# Minibinder mutations against EnhB

The target was the bacterial enhanced entry protein EnhB.

Target sequence: MKKFYFMIMVFFSTSIFAIEKFPTFCQISGIHFGKDGVLLYAQHTAKPRLYAIKNKSHKAIWLTHQKKNPSASAGWDSQLMPNHWSVILLTDRNFDLQCHFQSKTGRMKAVSCVNFLSVCQFNDFSSKHPIDGGYWVVENVLFSALTPRMHARGFES

Starting binder sequence: MPTIKIMTIQHNGRDVRVRLEVTDPDNYETARVLSARDLETGEDIPVDKFVAGVIAFFANRQKDQ

Predicted complex (target, then binder):
């Protein structure tokens, strides 16, 4: 009788102690989470700011901007998938970033950003192109694609 | 009594023309989204419940302006 040997390799990867990885030179100091959203600053000096934002939850998040002037807010929404990153360039004083999940019926539900986002700022960066306004430099990419996409858009930190 | 509203909204940096069946004139969040078109590509956007939910939400935010 010929016995058939197979080895079942069960790899248990424990990530319970894993440190969250941030982009190089992206710092969490100075990030301000309020009760609902996160306040991203562009200083009065017209000095642009570059922020990286990760969805650390297991659900897609709609990132929205709330301003008193709807036309200044319009078109800034962006969807961020679980474990994906986006990068935003800001030239405004304040950007009140809000978070929404969608319910089973598709309804938008406001949630507290502090529980679901990781946010950091690139304190120093350069741009190959003139900066004349804010925009989403990178939207909804996995971590490994973040730096290459920033470089493709002319940004280095 | 429901009414049909046609409006252009801004969503994710794009202009989207939407046709809504509105039952609450003060809150479009529950409106039925009948159709949506991306005006930059000219293509119809397929409307499932998740797309409808997002469109209704931003239509409500932009309904007064």
């Amino acid at each position: 009788m010929k016995k058939f040997y197979f080895m079942i390799m069960v790899f248990f990867s424990t990530s319970i102690f894993a440190i969250e990885k941030f982009p190089t030179f992206c710092q969490i100091s100075g990030i301000h989470f309020g009760k609902d959203g996160v306040l991203l600053y562009a200083q009065h000096t017209a000095k642009p700011r570059l922020y990286a934002i990760k969805n650390k939850s297991h659900k897609a998040i709609w990132l929205t901007h709330q301003k008193k002037n709807p036309s200044a807010s319009a078109g800034w929404d962006s969807q961020l998938m679980p474990n994906h990153w986006s990068v935003i360039l800001l030239t405004d004083r304040n950007f009140d970033l809000q978070c929404h999940f969608q319910s089973k019926t598709g309804r938008m539900k406001a949630v507290s950003c502090v529980n679901f986002l990781s946010v950091c700022q690139f304190n120093d960066f350069s741009s190959k192109h003139p900066i004349d306004g804010g925009y989403w430099v990178v939207e909804n990419v996995l971590f490994s694609a973040l730096t290459p996409r920033m470089h493709a858009r002319g940004f280095e930190s | 009594m429901p009414t049909i509203k046609i409006m252009t909204i801004q969503h994710n940096g794009r202009d989207v023309r939407v046709r809504l069946e509105v039952t609450d004139p003060d809150n479009y969040e529950t409106a039925r989204v009948l159709s949506a078109r991306d005006l930059e590509t000219g293509e119809d956007i397929p409307v499932d419940k998740f797309v409808a939910g997002v469109i209704a939400f931003f239509a409500n935010r932009q309904k007064d302006q």

All structures and effects described here were computed, with designs judged at their predicted interfaces, and none was measured.

## His11Tyr

In the binder's first strand, His11 lay against target Trp62 and hydrogen-bonded to target Asp77. Compared with the starting design, the His11Tyr candidate lost predicted affinity.

Tyr11 found no stable partner and the binder shifted. Its helix gained contacts with target Trp62 and Thr64, but Gln10, Asn12 and Gly13 let go of the target loop spanning Ala74 to Asp77. Losing the histidine's hydrogen bond may have loosened this edge of the interface.

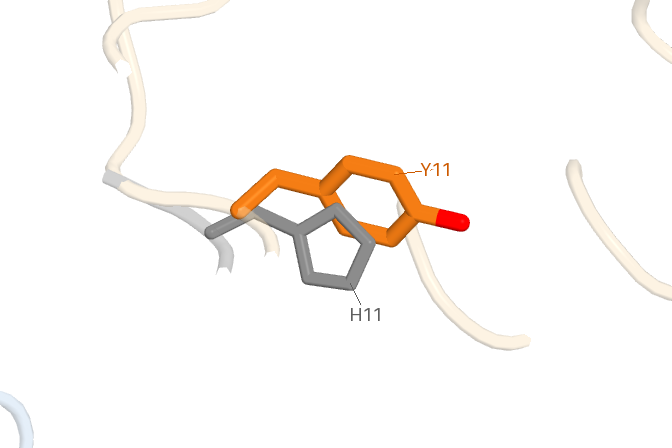
His11Tyr, with the old binder laid onto the new pose, the old side chain gray and the new one orange; target residues, blue in close-ups, are too distant to appear here. Throughout, dashed lines are the polar contacts of just the one model drawn; a bond that most other predictions lack is treated as absent in the text.

## Gln10Glu, Gly13Pro and Lys49Ile

Binder Gln10 touched target Ala74, Gly13 made a backbone hydrogen bond with target Gly75, and Lys49, in the helix, bonded to the backbone of target Lys104. The predicted effect on affinity was strongly detrimental.

No reliable binding arrangement emerged. Proline lacks a backbone NH and isoleucine has no side-chain donor, so hydrogen bonds may have suffered at both sites.

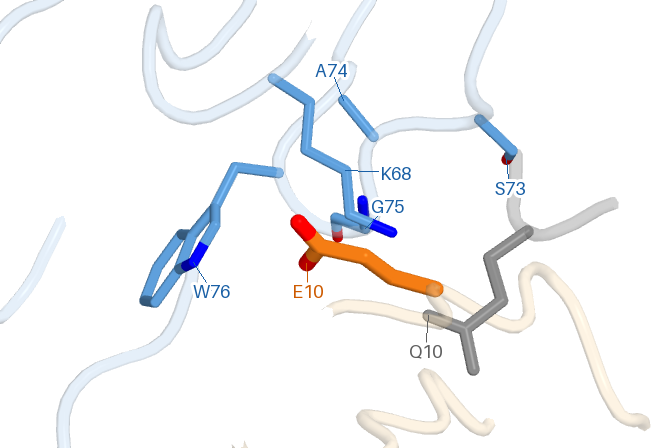
Gln10Glu near target Ala74, Gly75 and Trp76.

## Val54Ala

Val54, in the binder's helix, rested against target Trp62. Modeling suggested that, upon Val54Ala, the binder gained affinity, and this candidate became the running best.

Ala54 still touched Trp62, while binder Phe58, one turn along, now reached target Trp62 and Met108. Trimming the branched valine to a methyl group probably let the helix seat its aromatic ring more snugly.

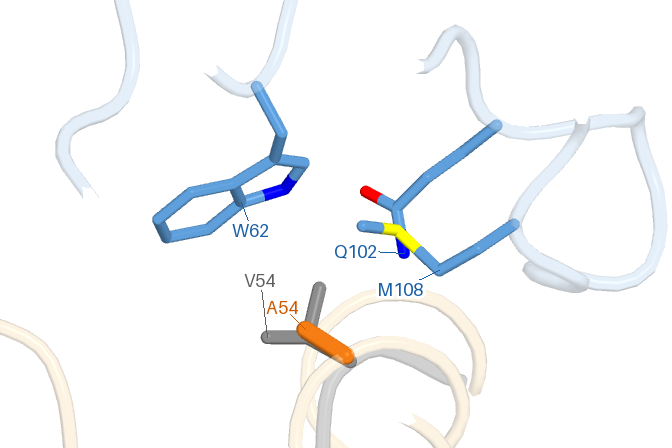
Val54Ala with target Trp62, Gln102 and Met108.

## Ala54Ser, Phe57Thr and Arg61Lys

Along the binder's helix, Ala54 met target Trp62, Phe57 lay across target His100 and Met108, and Arg61 hydrogen-bonded to target Gln98 and the His65 backbone. As modeled, the three mutations appeared to impair binding severely.

The binder could not be placed with confidence. Threonine offers far less nonpolar surface than phenylalanine, a plausible cause, though the mutations were not separated.

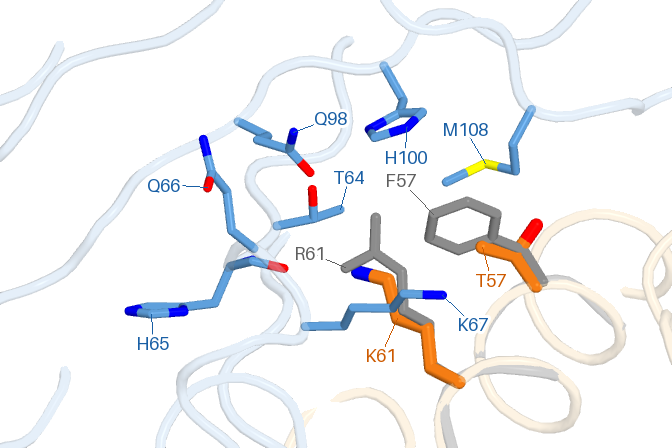
Arg61Lys and Phe57Thr, laid onto the earlier design's pose, near target His65, Gln98, His100 and Met108.

## His11Phe, Glu43Arg and Ala54Val

Binder His11 and Ala54 both contacted target Trp62, and His11 also bonded to target Asp77. Glu43, in a binder loop, had no lasting target contact. This candidate was predicted to bind far less strongly than the running best.

Phe11, which cannot replace the histidine's hydrogen bond, only grazed Trp62, and Arg43 remained unengaged. Val54 still met Trp62, but binder Phe58 lost target Met108 and binder Gln62 lost target Ala74. Restoring valine may have undone the earlier gain in packing.

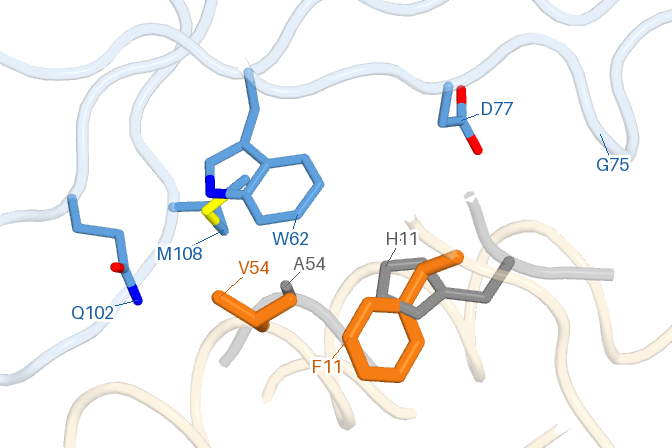
Ala54Val and His11Phe with target Trp62, Asp77 and Met108.

## Asn12Tyr, Gly13Ser and Phe58Val

In the binder's loop, the Asn12 backbone bonded to target Asp77 and Gly13 brushed target Gly75. Phe58 sat among target Trp62, Thr64, Asp77 and Met108. Predicted binding with these mutations worsened sharply.

The complex was left uncertain. Valine probably could not span the surface that Phe58 covered, and the loop changes may have added strain.

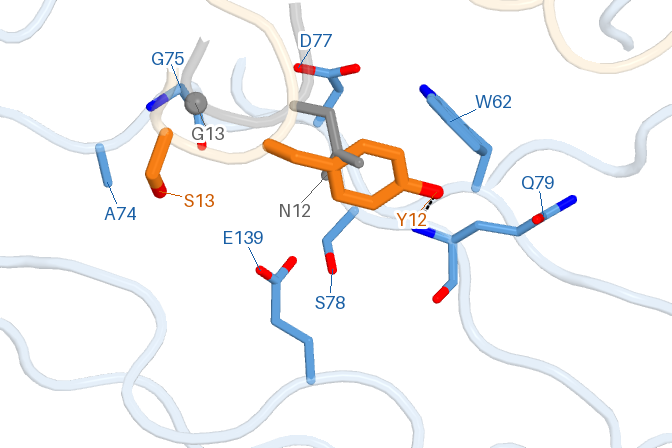
Asn12Tyr and Gly13Ser near target Gly75, Asp77 and Gln79.

## Asn12Gly, Ala54Ser and Phe58Tyr

Binder Asn12 supplied the backbone bond to target Asp77, while Ala54 and Phe58 shared target Trp62. Against the running best, this candidate lost heavily on predicted affinity.

It had no dependable pose. Serine and tyrosine each add a hydroxyl to a largely nonpolar contact, which can be costly without a bonding partner, and glycine may have made the loop too flexible.

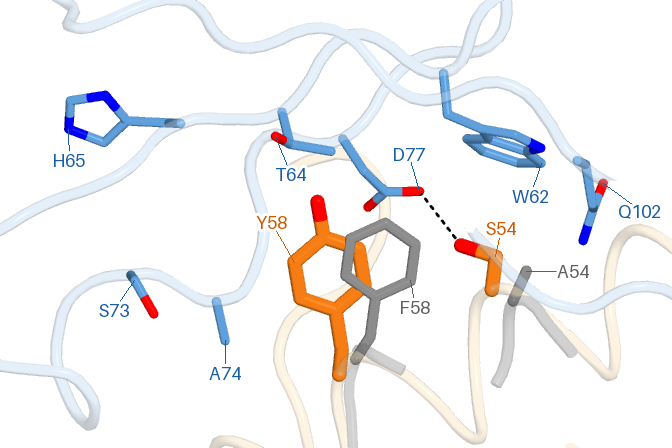
Phe58Tyr and Ala54Ser near target Trp62, Thr64 and Asp77.

## Gln62Arg

Gln62, late in the binder's helix, leaned on target Ala74. The computed effect of Gln62Arg on affinity was highly unfavorable.

Arg62 made no persistent contact and the binder moved, parting Asn12 from target Asp77, Lys49 from target Thr105 and Phe58 from target Met108. A long, charged side chain seemed a poor match for the small, uncharged Ala74, with consequences across the interface.

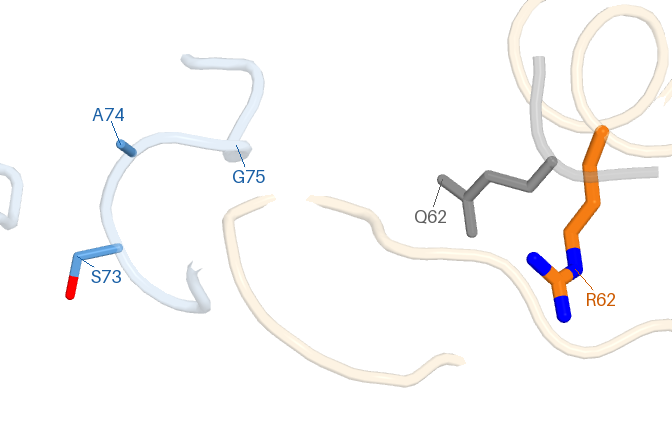
Gln62Arg beside target Ser73, Ala74 and Gly75.

## Gly13Val, Lys49Arg and Arg61Glu

Binder Gly13 skimmed target Gly75, Lys49 engaged target Lys104 and Thr105, and Arg61 bonded to target His65 and Gln98. Modeling suggested that the mutated binder lost much of its affinity.

No convincing complex was predicted. Glutamate cannot donate arginine's hydrogen bonds and would bring a negative charge near target Asp77, while valine may not suit a loop built around glycine.

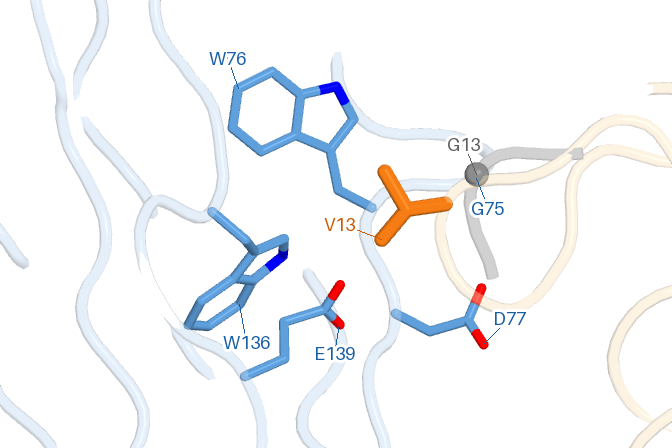
Gly13Val near target Gly75, Trp76 and Asp77.

## Asn12Asp, Phe58Met and Arg61His

Binder Asn12 and Phe58 both contacted target Asp77, with Phe58 also covering target Trp62, Thor64's side of the site and Met108; Arg61 reached target His65 and Gln98. In the model, this combination appeared to weaken binding greatly.

The binder's position was unresolved. Possible causes included repulsion between Asp12 and target Asp77, the loss of a flat ring at position 58, and histidine's shorter reach.

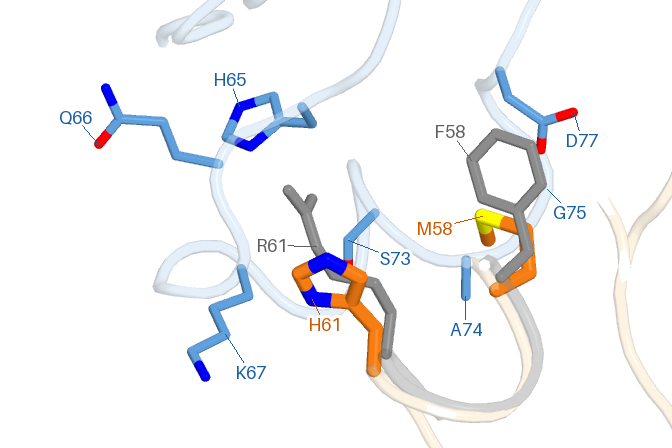
Phe58Met and Arg61His, laid onto the earlier design's pose, near target His65, Ala74 and Asp77.

## His11Tyr, Asp15Ala and Arg32Lys

Binder His11 contacted target Trp62 and Asp77, whereas Asp15 and Arg32, in the second and third strands, had no regular target partners. This candidate was predicted to bind more strongly and became the running best, carrying all three mutations forward with Ala54.

Tyr11 lay against Trp62, and Ala15 and Lys32 stayed out of contact. The hydrogen bonds from positions 11 and 12 to Asp77 disappeared, with Asn12 now touching target Trp62 and bonding to the target's Gln79 backbone. Since His11Tyr alone had lowered predicted affinity in the starting design, its effect may have depended on Ala54 or the accompanying mutations. No single change could be credited.

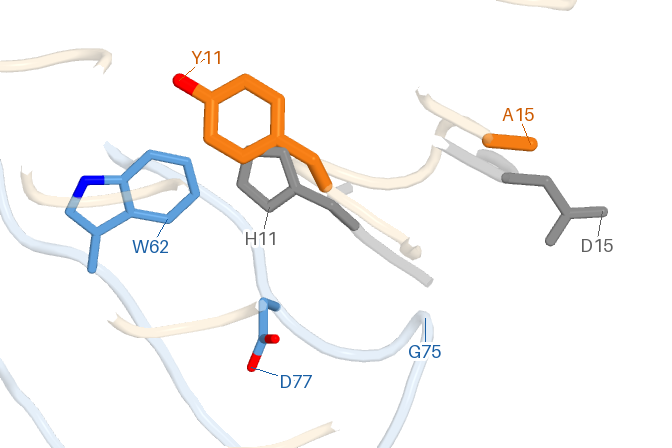
His11Tyr and Asp15Ala with target Trp62, Gly75 and Asp77.

## Asn12Arg, Lys49Asp and Gly53Ala

Binder Asn12 and Lys49 hydrogen-bonded to the target backbone at Gln79 and Lys104, respectively. Gly53, in the helix, lightly touched target Gln102, Gly106 and Met108. Binding was computed to worsen markedly.

Arg12 still met target Trp62 and Asp49 just reached target Thr105, but both hydrogen bonds were gone. Ala53 pressed on target Gly106 and binder Arg61 on target Thr64, while binder Gln10 lost target Gly75 and Phe58 lost Thr64. The added packing apparently did not make up for these losses.

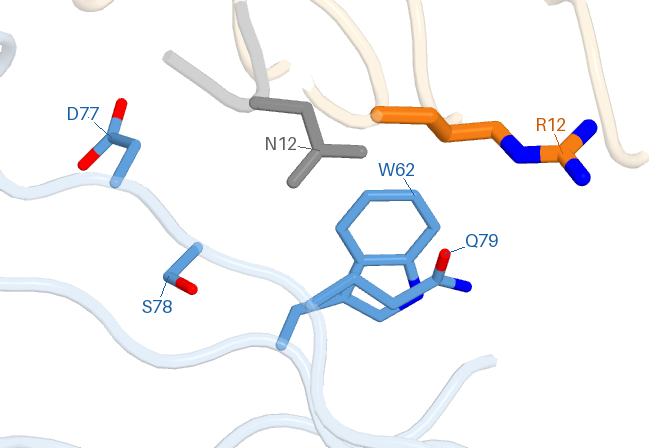
Asn12Arg with target Trp62, Asp77, Ser78 and Gln79.

## Gln65Tyr

Gln65, the binder's last residue, made only glancing contact with target Pro70. The Gln65Tyr candidate roughly tied with the running best on predicted affinity and was not kept.

Tyr65 was just as loosely engaged. Aromatic rings can stack on proline, but this chain end was probably too peripheral to benefit.

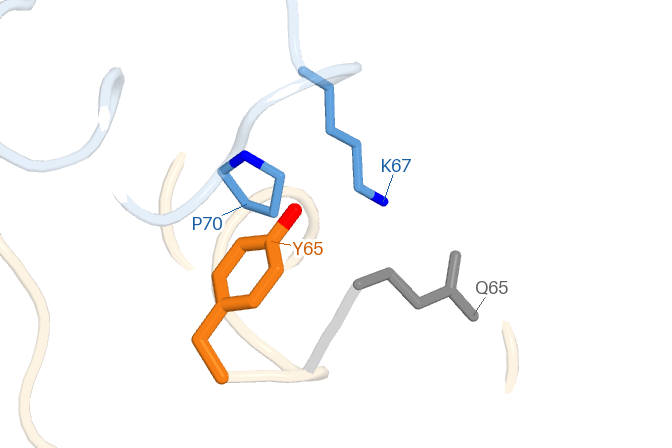
Gln65Tyr near target Lys67 and Pro70, with the old binder laid onto the new pose.

## Tyr11Trp

Binder Tyr11 rested on target Trp62. The expected effect of Tyr11Trp on affinity was strongly detrimental.

Trp11 kept that contact and no other interaction changed, so the contacts did not explain the drop.

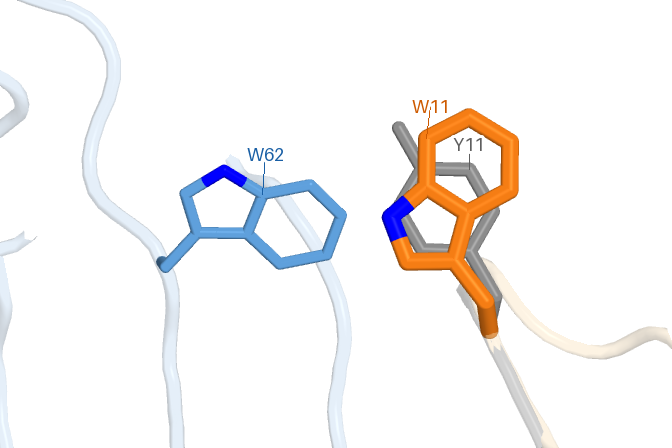
Tyr11Trp beside target Trp62.

## Gln10Leu, Ala54Arg and Phe57Tyr

Binder Gln10 lay along target Ala74 and Gly75, Ala54 against target Trp62, and Phe57 over target His100 and Met108. Modeling suggested a large loss of affinity upon these mutations.

The prediction gave no trustworthy pose. Arginine was a likely contributor, putting bulk and charge where even valine had fared worse than alanine.

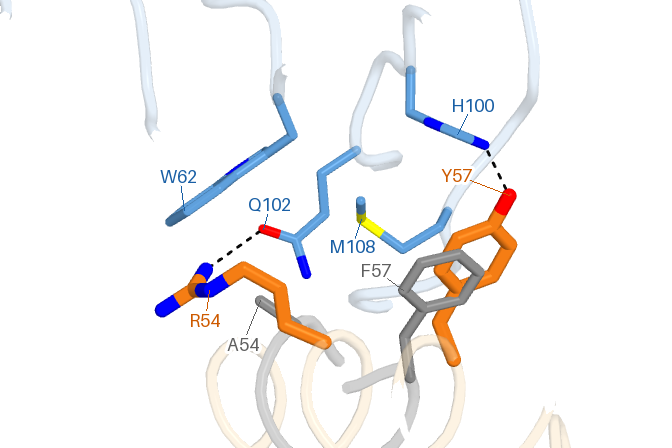
Ala54Arg and Phe57Tyr near target Trp62, His100 and Met108.

## Asn12His, Ala54His and Arg61Asn

Binder Asn12 bonded to the backbone of target Gln79 and, like Ala54, touched target Trp62. Arg61 by now only skirted the target around Thr64, His65 and Gln98. The modeled combination appeared to impair binding substantially.

The binder again lacked a well-defined placement. A histidine ring at position 54 may have crowded Trp62, though the other mutations could also have contributed.

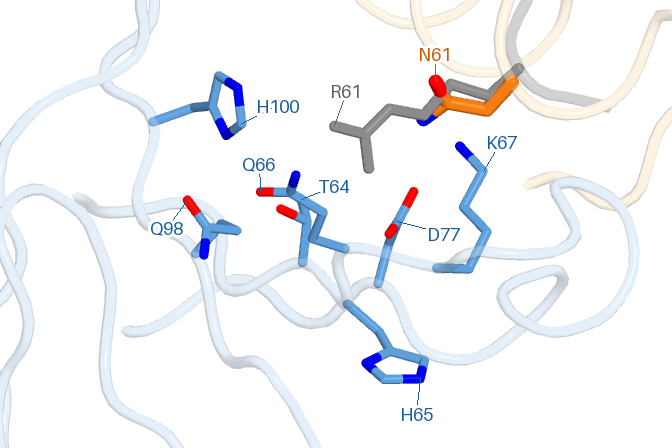
Arg61Asn near target Thr64, His65, Asp77 and Gln98.

## Phe50Leu

Phe50, early in the binder's helix, covered target Gln102 and Gly106, and its backbone hydrogen-bonded to Gln102. The Phe50Leu candidate was predicted to bind less strongly and was not kept.

Leu50 preserved the interactions with Gln102 but lost Gly106, and the adjacent binder Lys49 lost its hold on target Lys104. The flat ring probably suited the exposed backbone at Gly106 and helped position Lys49.

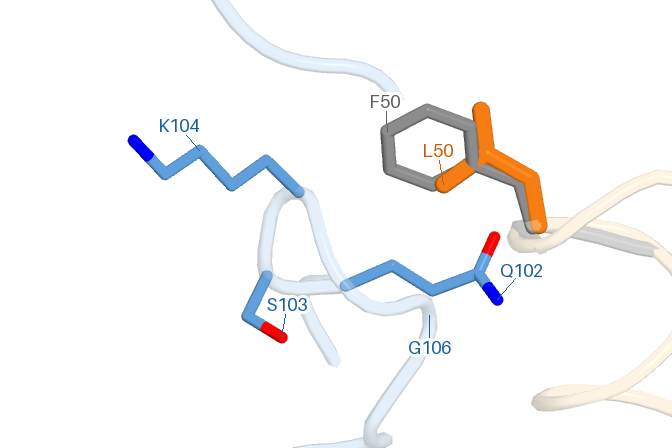
Phe50Leu with target Gln102, Lys104 and Gly106.

## Final design and target preferences

The best design overall carried His11Tyr, Asp15Ala, Arg32Lys and Val54Ala. It had a confidently modeled interface and far better predicted binding than the starting design.

Final binder sequence: MPTIKIMTIQYNGRAVRVRLEVTDPDNYETAKVLSARDLETGEDIPVDKFVAGAIAFFANRQKDQ

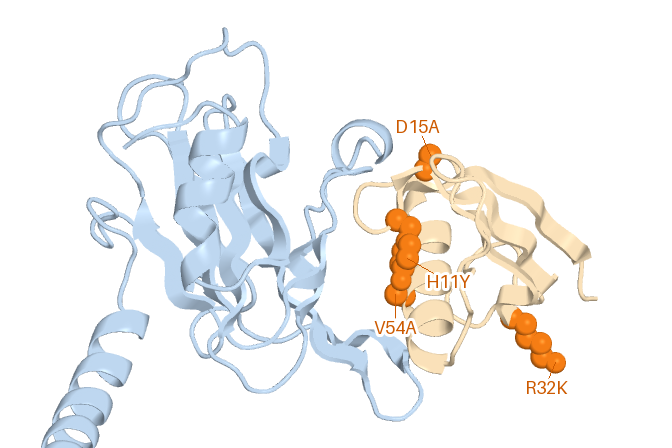
The final complex, with the target pale blue, the binder pale orange and side chains that differ from the start as orange spheres.

The predictions favored a helix presenting phenylalanines to the target's strands: Phe50 at target Gln102 and Gly106, Phe57 at His100 and Met108, and Phe58 among Trp62, Thr64, Asp77 and Met108. Binder position 54 did best with a small, nonpolar alanine against target Trp62. The evidence was most direct at positions 50 and 54, since Phe57 and Phe58 were only replaced alongside other mutations.

Around this core, the models favored neutral polar side chains, with binder Gln10 and Gln62 at the target's Ala74 loop and Asn12 bonding to the Gln79 backbone, plus Lys49 as a donor to the target's Lys104 backbone. Tyr11 suited target Trp62 only in the later sequence context.

The predictions argued against tryptophan at binder position 11, leucine at 50, extra bulk at 54 and arginine at 62. Every combination that replaced Asn12, Gly13, Lys49 or Arg61 also fared poorly, although individual effects there remained unresolved.